# Building a Binder Around an Arginine

## The site and the starting design

One arginine gives this site its character. It lies on a helix among leucines, so it offers a positive charge and a long, partly greasy side chain in otherwise nonpolar surroundings. A partner must answer the charge without giving up the packing around it.

The target is an HTH luxR-type domain-containing protein from bacteria, a family whose namesake domain typically binds DNA. The binder is a 66-residue minibinder with three helices. Everything said here about structure or outcome is computed; nothing has been measured.

Target sequence: MSGSEGTEPRELVRRTLAGDAAAFAELVRRFEGAALRLALRITGDRSEAEDAVQEAFLRAYRSLARFDPERPFGPWLLKIAANRALTRASRRRAERPLEEAAGVPDSAPGPESALAAQEDLARLRAAMTRLQPGERAVLSLHYEEGLPLTGVAGILGLTENAAKVRLFRARQSLLALLSAGGTR

Starting binder sequence: MADSVERLLQAPEGDSPDEVARAFLRNMERIVARSRADPDTDPESLRADERLLAEIERLLRRFRRR

The two are predicted to dock like this:
Amino acid sequence: MSGSEGTEPRELVRRTLAGDAAAFAELVRRFEGAALRLALRITGDRSEAEDAVQEAFLRAYRSLARFDPERPFGPWLLKIAANRALTRASRRRAERPLEEAAGVPDSAPGPESALAAQEDLARLRAAMTRLQPGERAVLSLHYEEGLPLTGVAGILGLTENAAKVRLFRARQSLLALLSAGGTR
Amino acid sequence: MADSVERLLQAPEGDSPDEVARAFLRNMERIVARSRADPDTDPESLRADERLLAEIERLLRRFRRR
Repeated sequence: MSGSEGTEPRELVRRTLAGDAAAFAELVRRFEGAALRLALRITGDRSEAEDAVQEAFLRAYRSLARFDPERPFGPWLLKIAANRALTRASRRRAERPLEEAAGVPDSAPGPESALAAQEDLARLRAAMTRLQPGERAVLSLHYEEGLPLTGVAGILGLTENAAKVRLFRARQSLLALLSAGGTR
Repeated sequence: MADSVERLLQAPEGDSPDEVARAFLRNMERIVARSRADPDTDPESLRADERLLAEIERLLRRFRRR
């Protein structure tokens, strides 16, 4: 079993702790895509998401001796990535709140009929970027990724009740932003 | 939790804005349908999902065709 996709993450963790750097590289290869996708949903910005993922794997490597190998590695890593993404998103929002609302990339301009359809999608995207980072995170993971709320809670480090409350508030916030977006 | 990690692991490359919006609507519709069928669903939560879906559908008129 020489580093194949079939190798259990638990075994890769054990090999990493024993000094096998290739085992950790395999953990990175296996989980970096999921971590980046998660961080993108939270930050809404690729540069911040990439930085959050890089920090997450560095923290995971440094903390690996304290990781309980009887627990699943994926959920543990993704929780670290979520925390780093939330911290970065919160700092960015505190520093540049007006630019965060304008930071959604414009779709390519097109004919007027295609432009109308793109403007509708842009309204949803703009509303999502104007949410508080924790609210954006629960909405994105639950609705954009389709994750069950129990999984969202686990990734974000919330109790199930806290996740329910945050989702309820996040839905209200999104609905208010969509309704108030100059048409209410 | 392991199911949610697996979904993230199976997700394809990057997302276009259109793909994200379509996924949002598709997943909302699926969640609403499942919630209606589940007797343990909190009725206030279901109504909130239904209102949000209706508002998003109204905003994104073309999407209802797909």

The arginine is the target's Arg171. In the starting design, binder Asp49 forms a salt bridge with it and a hydrogen bond with target Tyr143, while binder Ser45 adds a hydrogen bond to the same arginine. Binder helix 3 continues over target Leu174, Leu175 and Leu178. Helix 2 covers Tyr143, and helix 1 lies near target Phe31, Ala34 and Leu147. Each trial alters the template, meaning the best design so far, and a replacement is kept only if the prediction improves.

## Helix 3 over Arg171 and the leucines

Trial 1 tests Glu13→Phe/Asp49→Glu. Glu13, in a binder loop, only grazes target Arg37; Asp49 holds Arg171 and Tyr143 as described. Following this double replacement, the complex with the target is predicted to be far more stable, and the pair becomes the new template. Glu49 keeps the salt bridge and both partners of its predecessor, while Phe13 finds no lasting contact. Glutamate preserves the negative charge that suits Arg171, but the contacts do not explain the size of the gain, nor which replacement earns it.

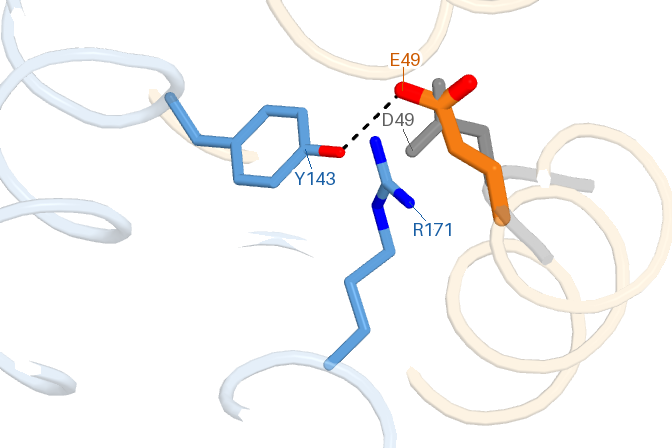
Asp49→Glu in the binder, with the old side chain gray, the new one orange, and target residues Tyr143 and Arg171 blue. The close-ups each come from a single predicted structure, whose polar contacts are dashed; some don't hold up in repeat predictions, and the text doesn't count them.

Trial 2 tests Ser45→Glu/Arg58→Gln, both on helix 3. Ser45 hydrogen-bonds to target Arg171, and Arg58 packs against target Arg184. The predicted affinity is flat, about level with the template, which stays unchanged. Glu45 forms a salt bridge with Arg171 and packs on target Phe168, but Glu49 loses its hydrogen bond to Tyr143, and Gln58 has no steady partner. The new charge pairing may be offset by what is lost nearby.

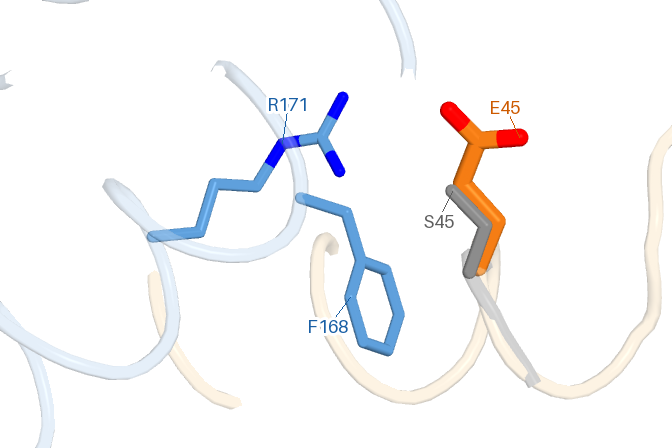
Ser45→Glu in the binder, with target residues Phe168 and Arg171.

Trial 3 tests Arg58→Ile/Leu59→Arg. Arg58 again packs on target Arg184, while Leu59 packs on target Asp120, Arg123 and Leu124. With this pair, the binder likely ranks below the template, which is retained. Ile58 has no steady contact, and the side chain of Arg59 hydrogen-bonds to the backbone of target Leu178. A likely reason is that a charged side chain is a poor substitute for leucine's nonpolar packing on Leu124.

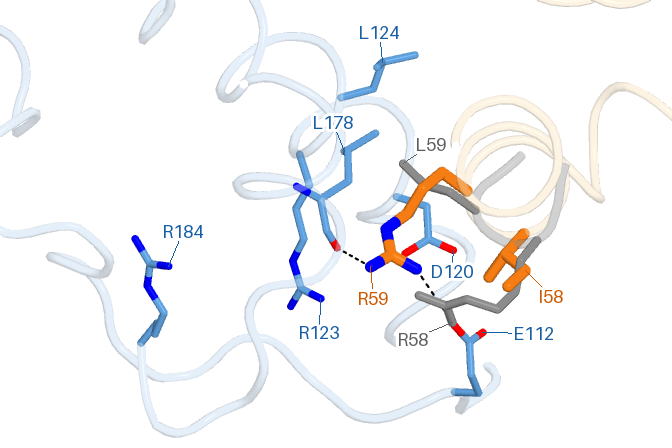
Arg58→Ile/Leu59→Arg in the binder, with target residues Arg123, Leu124, Leu178 and Arg184 among those drawn.

## Helix 1 and the chain start

Trial 4 tests Leu8→Phe/Ala48→Asn. Leu8, on helix 1, packs on target Arg37 and Glu145; Ala48, on helix 3, packs on target Phe168. The pair brings a predicted gain in affinity, and both replacements enter the template. Phe8 keeps the earlier contacts and adds target Leu38 and Leu78, while Asn48 keeps Phe168 and adds packing and a hydrogen bond to Arg171. The larger nonpolar ring and the polar amide each plausibly help, though the trial cannot separate them.

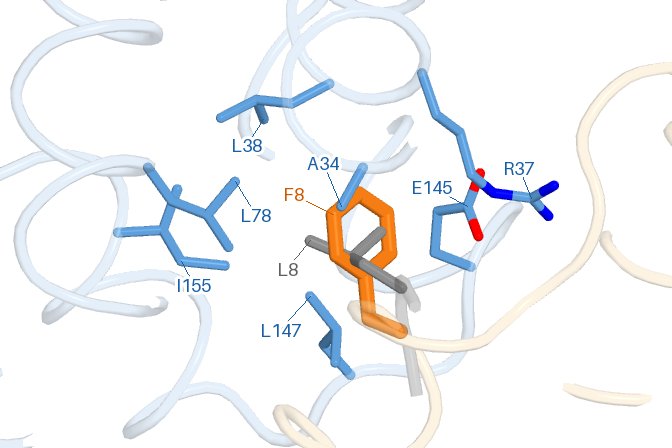
Leu8→Phe in the binder, with target residues Arg37, Leu38, Leu78 and Glu145 among those drawn.

Trial 5 tests Met1→Tyr/Met28→Glu. Met1, at the start of the chain, packs on target Thr150, and Met28, on helix 2, packs on target Tyr143. As a result of the two replacements, much affinity toward the target is predicted to be lost, and the template stands. Tyr1 actually gains contacts with target Gly151 and Gly154, and Glu28 still touches Tyr143. One plausible cost is placing a charge where a nonpolar side chain had met an aromatic ring.

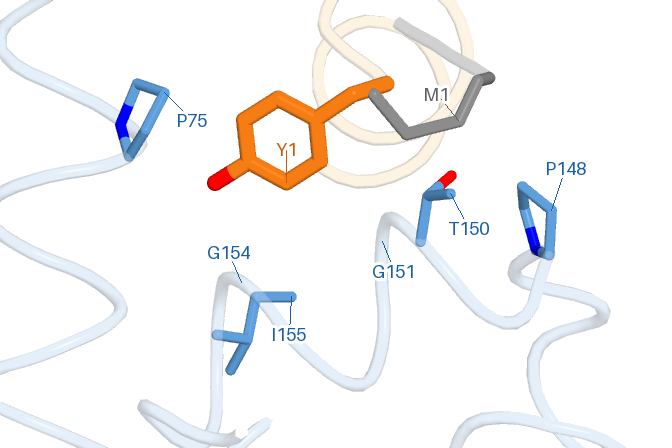
Met1→Tyr in the binder, with target residues Thr150, Gly151 and Gly154 among those drawn.

## Between Tyr143 and Arg171

Trial 6 tests Glu49→Arg/Arg66→Tyr. Glu49 hydrogen-bonds to target Tyr143 and packs on Arg171; Arg66, at the chain's end, makes only slight contact with target Ser113, Ala114 and Ala117. Following these replacements, the complex is predicted to be far less stable, so neither is kept. The binder settles in a different pose, where Arg49 reaches the backbone of target His142 and Leu147 instead of Arg171. Like charges repel, which may be why the old arrangement is abandoned.

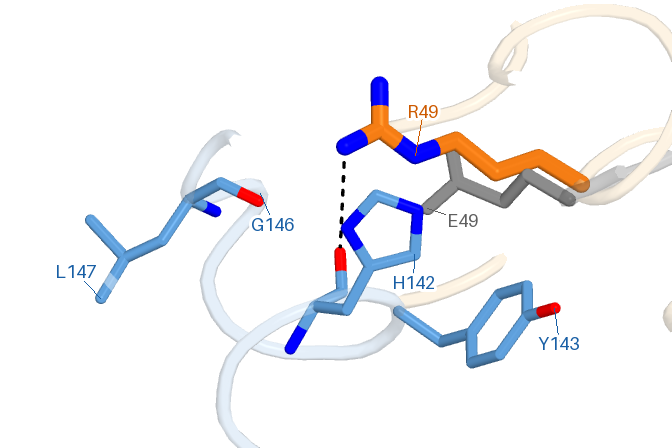
Glu49→Arg, with the old binder laid onto the new pose, and target residues His142, Tyr143, Gly146 and Leu147.

Trial 7 tests Phe24→Gln/Glu55→Asp. Phe24, on helix 2, packs on target Tyr143 and Glu144; Glu55, on helix 3, packs on Leu175 and Leu178. The predicted affinity falls sharply, and the template is unchanged. The model cannot place this variant reliably, so no new contacts can be read from it. Swapping an aromatic ring for a polar amide probably weakens the packing at Tyr143, but the shortened side chain at 55 may contribute too.

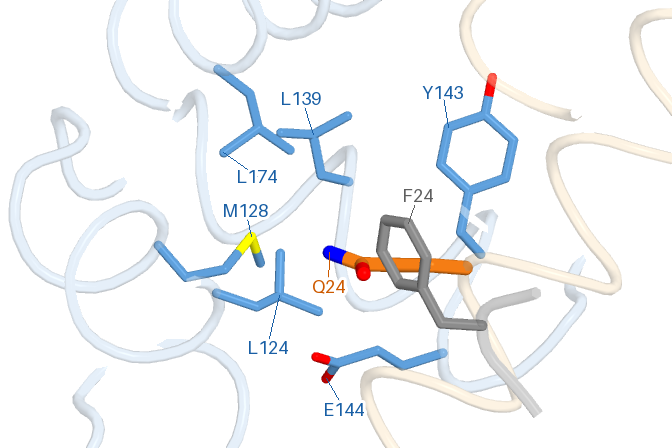
Phe24→Gln, with the variant laid onto the earlier design's pose, and target residues Tyr143 and Glu144 among those drawn.

Trial 8 tests Glu49→Leu/Glu55→Ile. The two glutamates touch, respectively, target Tyr143 and Arg171, and target Leu175 and Leu178. With both gone, the binder likely ranks far below the template, which is kept. Leu49 still packs on Arg171 but has no hydrogen bond to Tyr143, and Ile55 retains only Leu178. Leucine cannot answer the arginine's charge, a reasonable explanation for at least part of the loss.

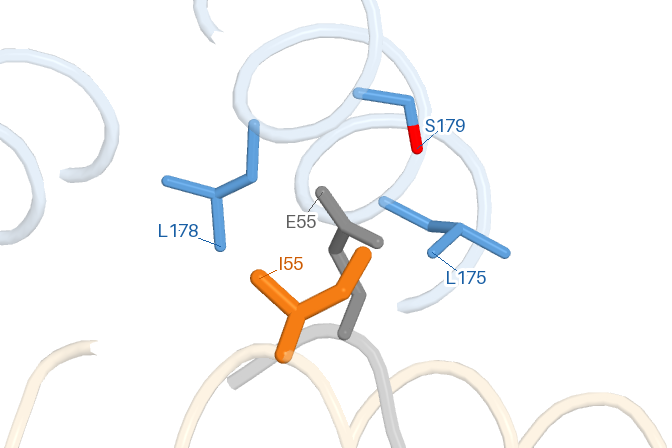
Glu55→Ile in the binder, with target residues Leu175, Leu178 and Ser179.

Trial 9 tests Glu49→Leu/Arg62→Gly. Glu49 has the same role as before, while Arg62, further along helix 3, packs on target Ala116 and forms a salt bridge with target Asp120. The pair carries a large predicted loss of affinity and is dropped. Leu49 packs on both Tyr143 and Arg171, yet Gly62 merely brushes target Ala117. Two charged groups disappear here, and either absence could account for the result.

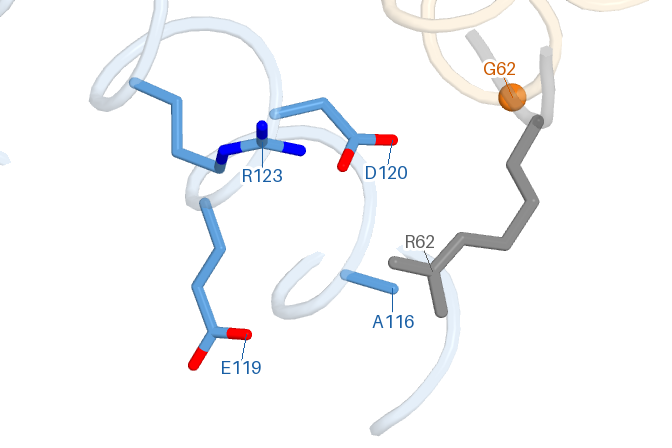
Arg62→Gly in the binder, with target residues Ala116, Glu119, Asp120 and Arg123.

## Across the three helices

Trial 10 tests Phe8→Tyr/Leu52→Ile. Phe8 packs on target Arg37, Leu38, Leu78 and Glu145; Leu52, on helix 3, packs on target Arg171, Leu174 and Leu175. As a result of this pair, affinity is predicted to be heavily lost, and the template remains. Tyr8 keeps only Glu145 and Ile52 only Arg171. Tyrosine's added hydroxyl probably sits poorly beside the target's leucines, but the loss at position 52 is just as visible.

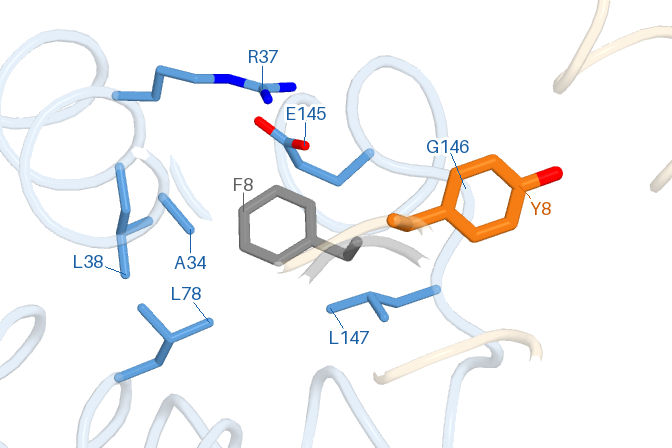
Phe8→Tyr in the binder, with target residues Arg37, Leu38, Leu78 and Glu145 among those drawn.

Trial 11 tests Met28→Trp/Asn48→Ile. Met28 packs on target Tyr143; Asn48 packs on target Phe168 and Arg171 and hydrogen-bonds to the latter. Following the change, the complex is predicted to be less stable, and the template holds. Trp28 still packs on Tyr143, and Ile48 adds target Gln172 but cannot hydrogen-bond to Arg171. That missing polar contact is a possible reason.

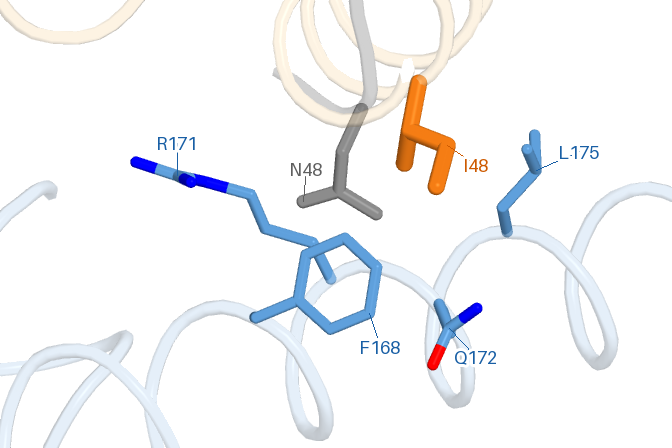
Asn48→Ile in the binder, with target residues Phe168, Arg171, Gln172 and Leu175.

Trial 12 tests Arg30→Ile/Glu49→Asp. Arg30, on helix 2, lies only lightly against target Gly146, while Glu49 serves Tyr143 and Arg171. The predicted affinity drops by a wide margin, and neither replacement is adopted. The variant has no dependable placement, so its contacts cannot explain the loss. Aspartate keeps the charge at 49 on a shorter side chain, and the accompanying loss of Arg30's charge leaves the cause open.

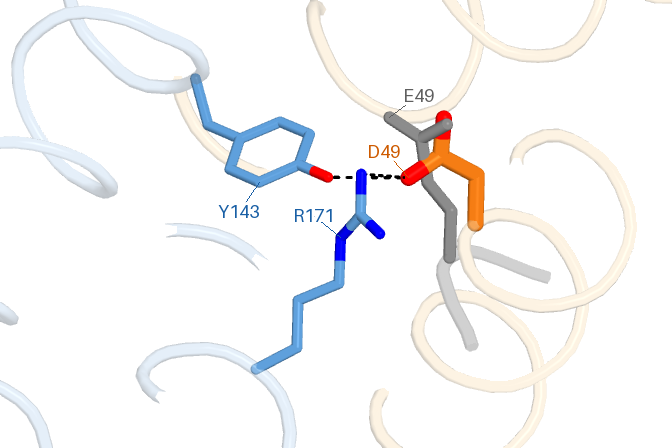
Glu49→Asp in the binder, with target residues Tyr143 and Arg171.

## Phe168 and Tyr143

Trial 13 tests Glu44→Arg/Arg66→Lys. Glu44, on helix 3, packs on target Phe168, and Arg66 makes its slight contact near target Ala114. With these replacements, the binder likely ranks alongside the template, which is not updated. Arg44 still packs on Phe168, and Lys66 has no steady contact. Phe168 is uncharged, so it may matter little which charge lies against it.

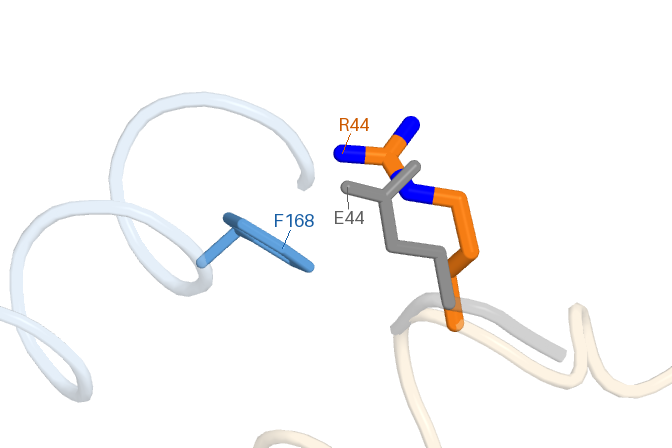
Glu44→Arg in the binder, with target residue Phe168.

Trial 14 tests Phe24→Tyr/Leu59→Asn. Phe24 packs on target Tyr143 and Glu144, and Leu59 on target Arg123 and Leu124. The outcome is a large predicted loss in affinity, and the template stays. Tyr24 keeps its partners and even adds Leu124, while Asn59 exchanges packing for a hydrogen bond to Arg123. The loss of nonpolar packing at 59 is one candidate; the contacts at 24 give no clear reason.

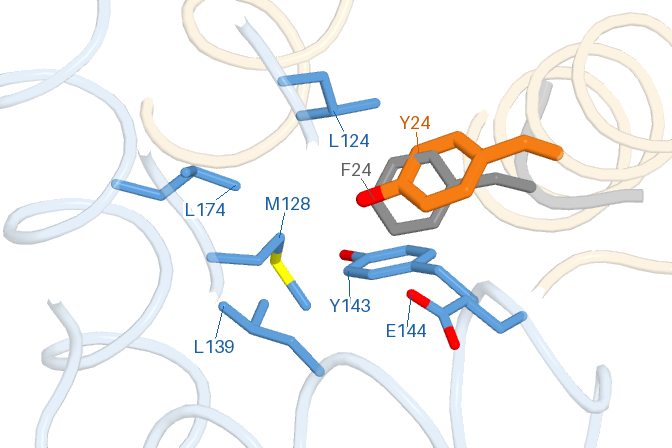
Phe24→Tyr in the binder, with target residues Leu124, Tyr143 and Glu144 among those drawn.

## Leu174, Arg171 and Arg41

Trial 15 tests Leu52→Ile/Arg62→Met. Leu52 packs on target Arg171, Leu174 and Leu175; Arg62 packs on Ala116 and pairs with Asp120. As a result of both replacements, affinity is predicted to be lost by a large margin, so they are discarded. The pose shifts, Ile52 loses Leu174, and Met62 has no steady contact. Methionine cannot replace the salt bridge to Asp120, which probably contributes.

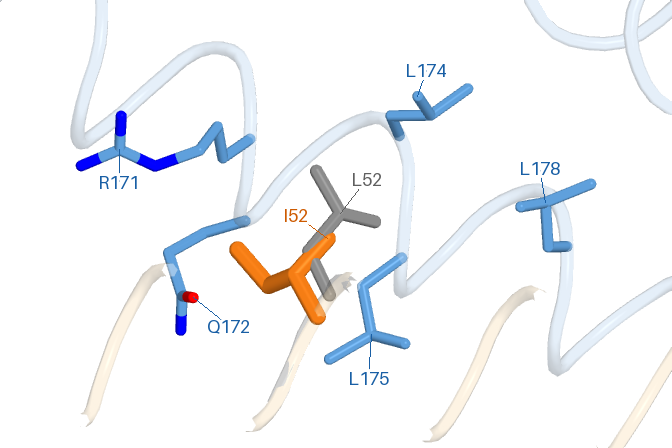
Leu52→Ile in the binder, with target residues Arg171, Leu174 and Leu175 among those drawn.

Trial 16 tests Val20→Ile/Ser45→Tyr. Val20, on helix 2, packs on target Glu144, and Ser45 hydrogen-bonds to Arg171. Following this pair, the complex is predicted to be more stable, and both replacements join the template. Ile20 adds packing on target Arg41. Tyr45 keeps the hydrogen bond and packs on target Lys164, Phe168 and Arg171, although Glu49 loses its hydrogen bond to Tyr143. Tyrosine's combination of aromatic surface and polar hydroxyl plausibly suits this mixed patch.

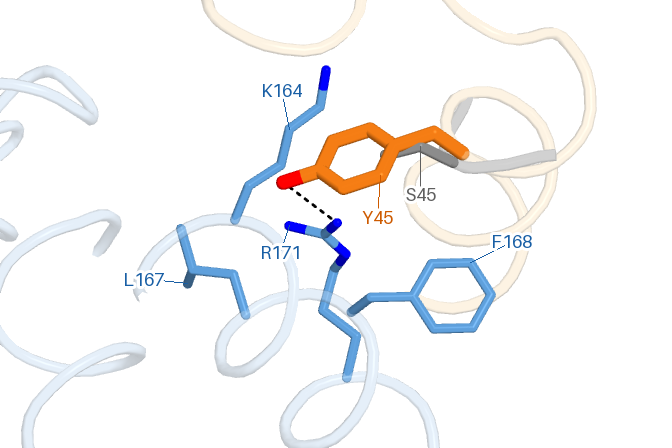
Ser45→Tyr in the binder, with target residues Lys164, Leu167, Phe168 and Arg171.

## The complete interface

The template after trial 16 is the overall best, and it is predicted to be far better than the starting design. It carries Leu8→Phe, Glu13→Phe, Val20→Ile, Ser45→Tyr, Ala48→Asn and Asp49→Glu.

Final binder sequence: MADSVERFLQAPFGDSPDEIARAFLRNMERIVARSRADPDTDPEYLRNEERLLAEIERLLRRFRRR

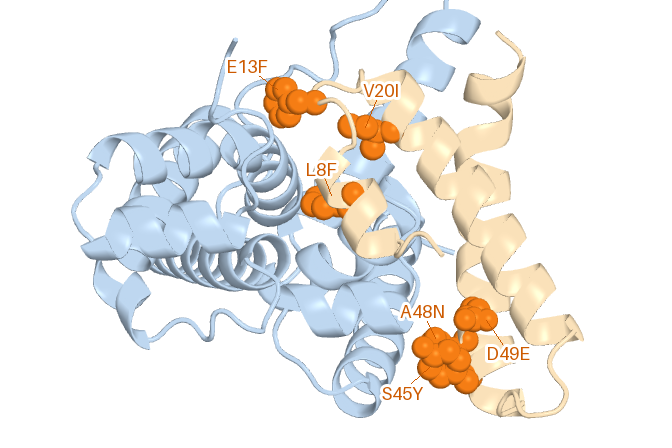
The whole final complex, with the target pale blue, the binder pale orange, and the side chains that differ from the start shown as orange spheres.

## What this target wants from a binder

The predictions favor a mixed surface centered on target Arg171. Binder position 49 suits glutamate: arginine, aspartate and leucine all accompany large predicted losses, leucine with two different partners. Its hydrogen bond to Tyr143 seems dispensable, since the final design lacks it. At 45, tyrosine appears in an improved pair, while glutamate only matches serine. At 48, asparagine, which can both pack and hydrogen-bond, looks preferable to isoleucine.

Around this center, the interface favors nonpolar side chains of particular shapes: phenylalanine at 8 and 24, leucine at 52, and methionine at 28, where neither glutamate nor tryptophan helps. Leucine at 59 also fares better than arginine or asparagine. Further along helix 3, arginine at 62 answers Asp120, and glutamate at 55 is best left alone. Positions 44 and 66 seem more forgiving, at least for the Arg44/Lys66 pair.

What to avoid, then, is a positive charge facing Arg171, polar groups set against the leucines, and the loss of the Asp120 salt bridge. Because every trial changes two residues at once, these remain leanings about single positions, not proofs.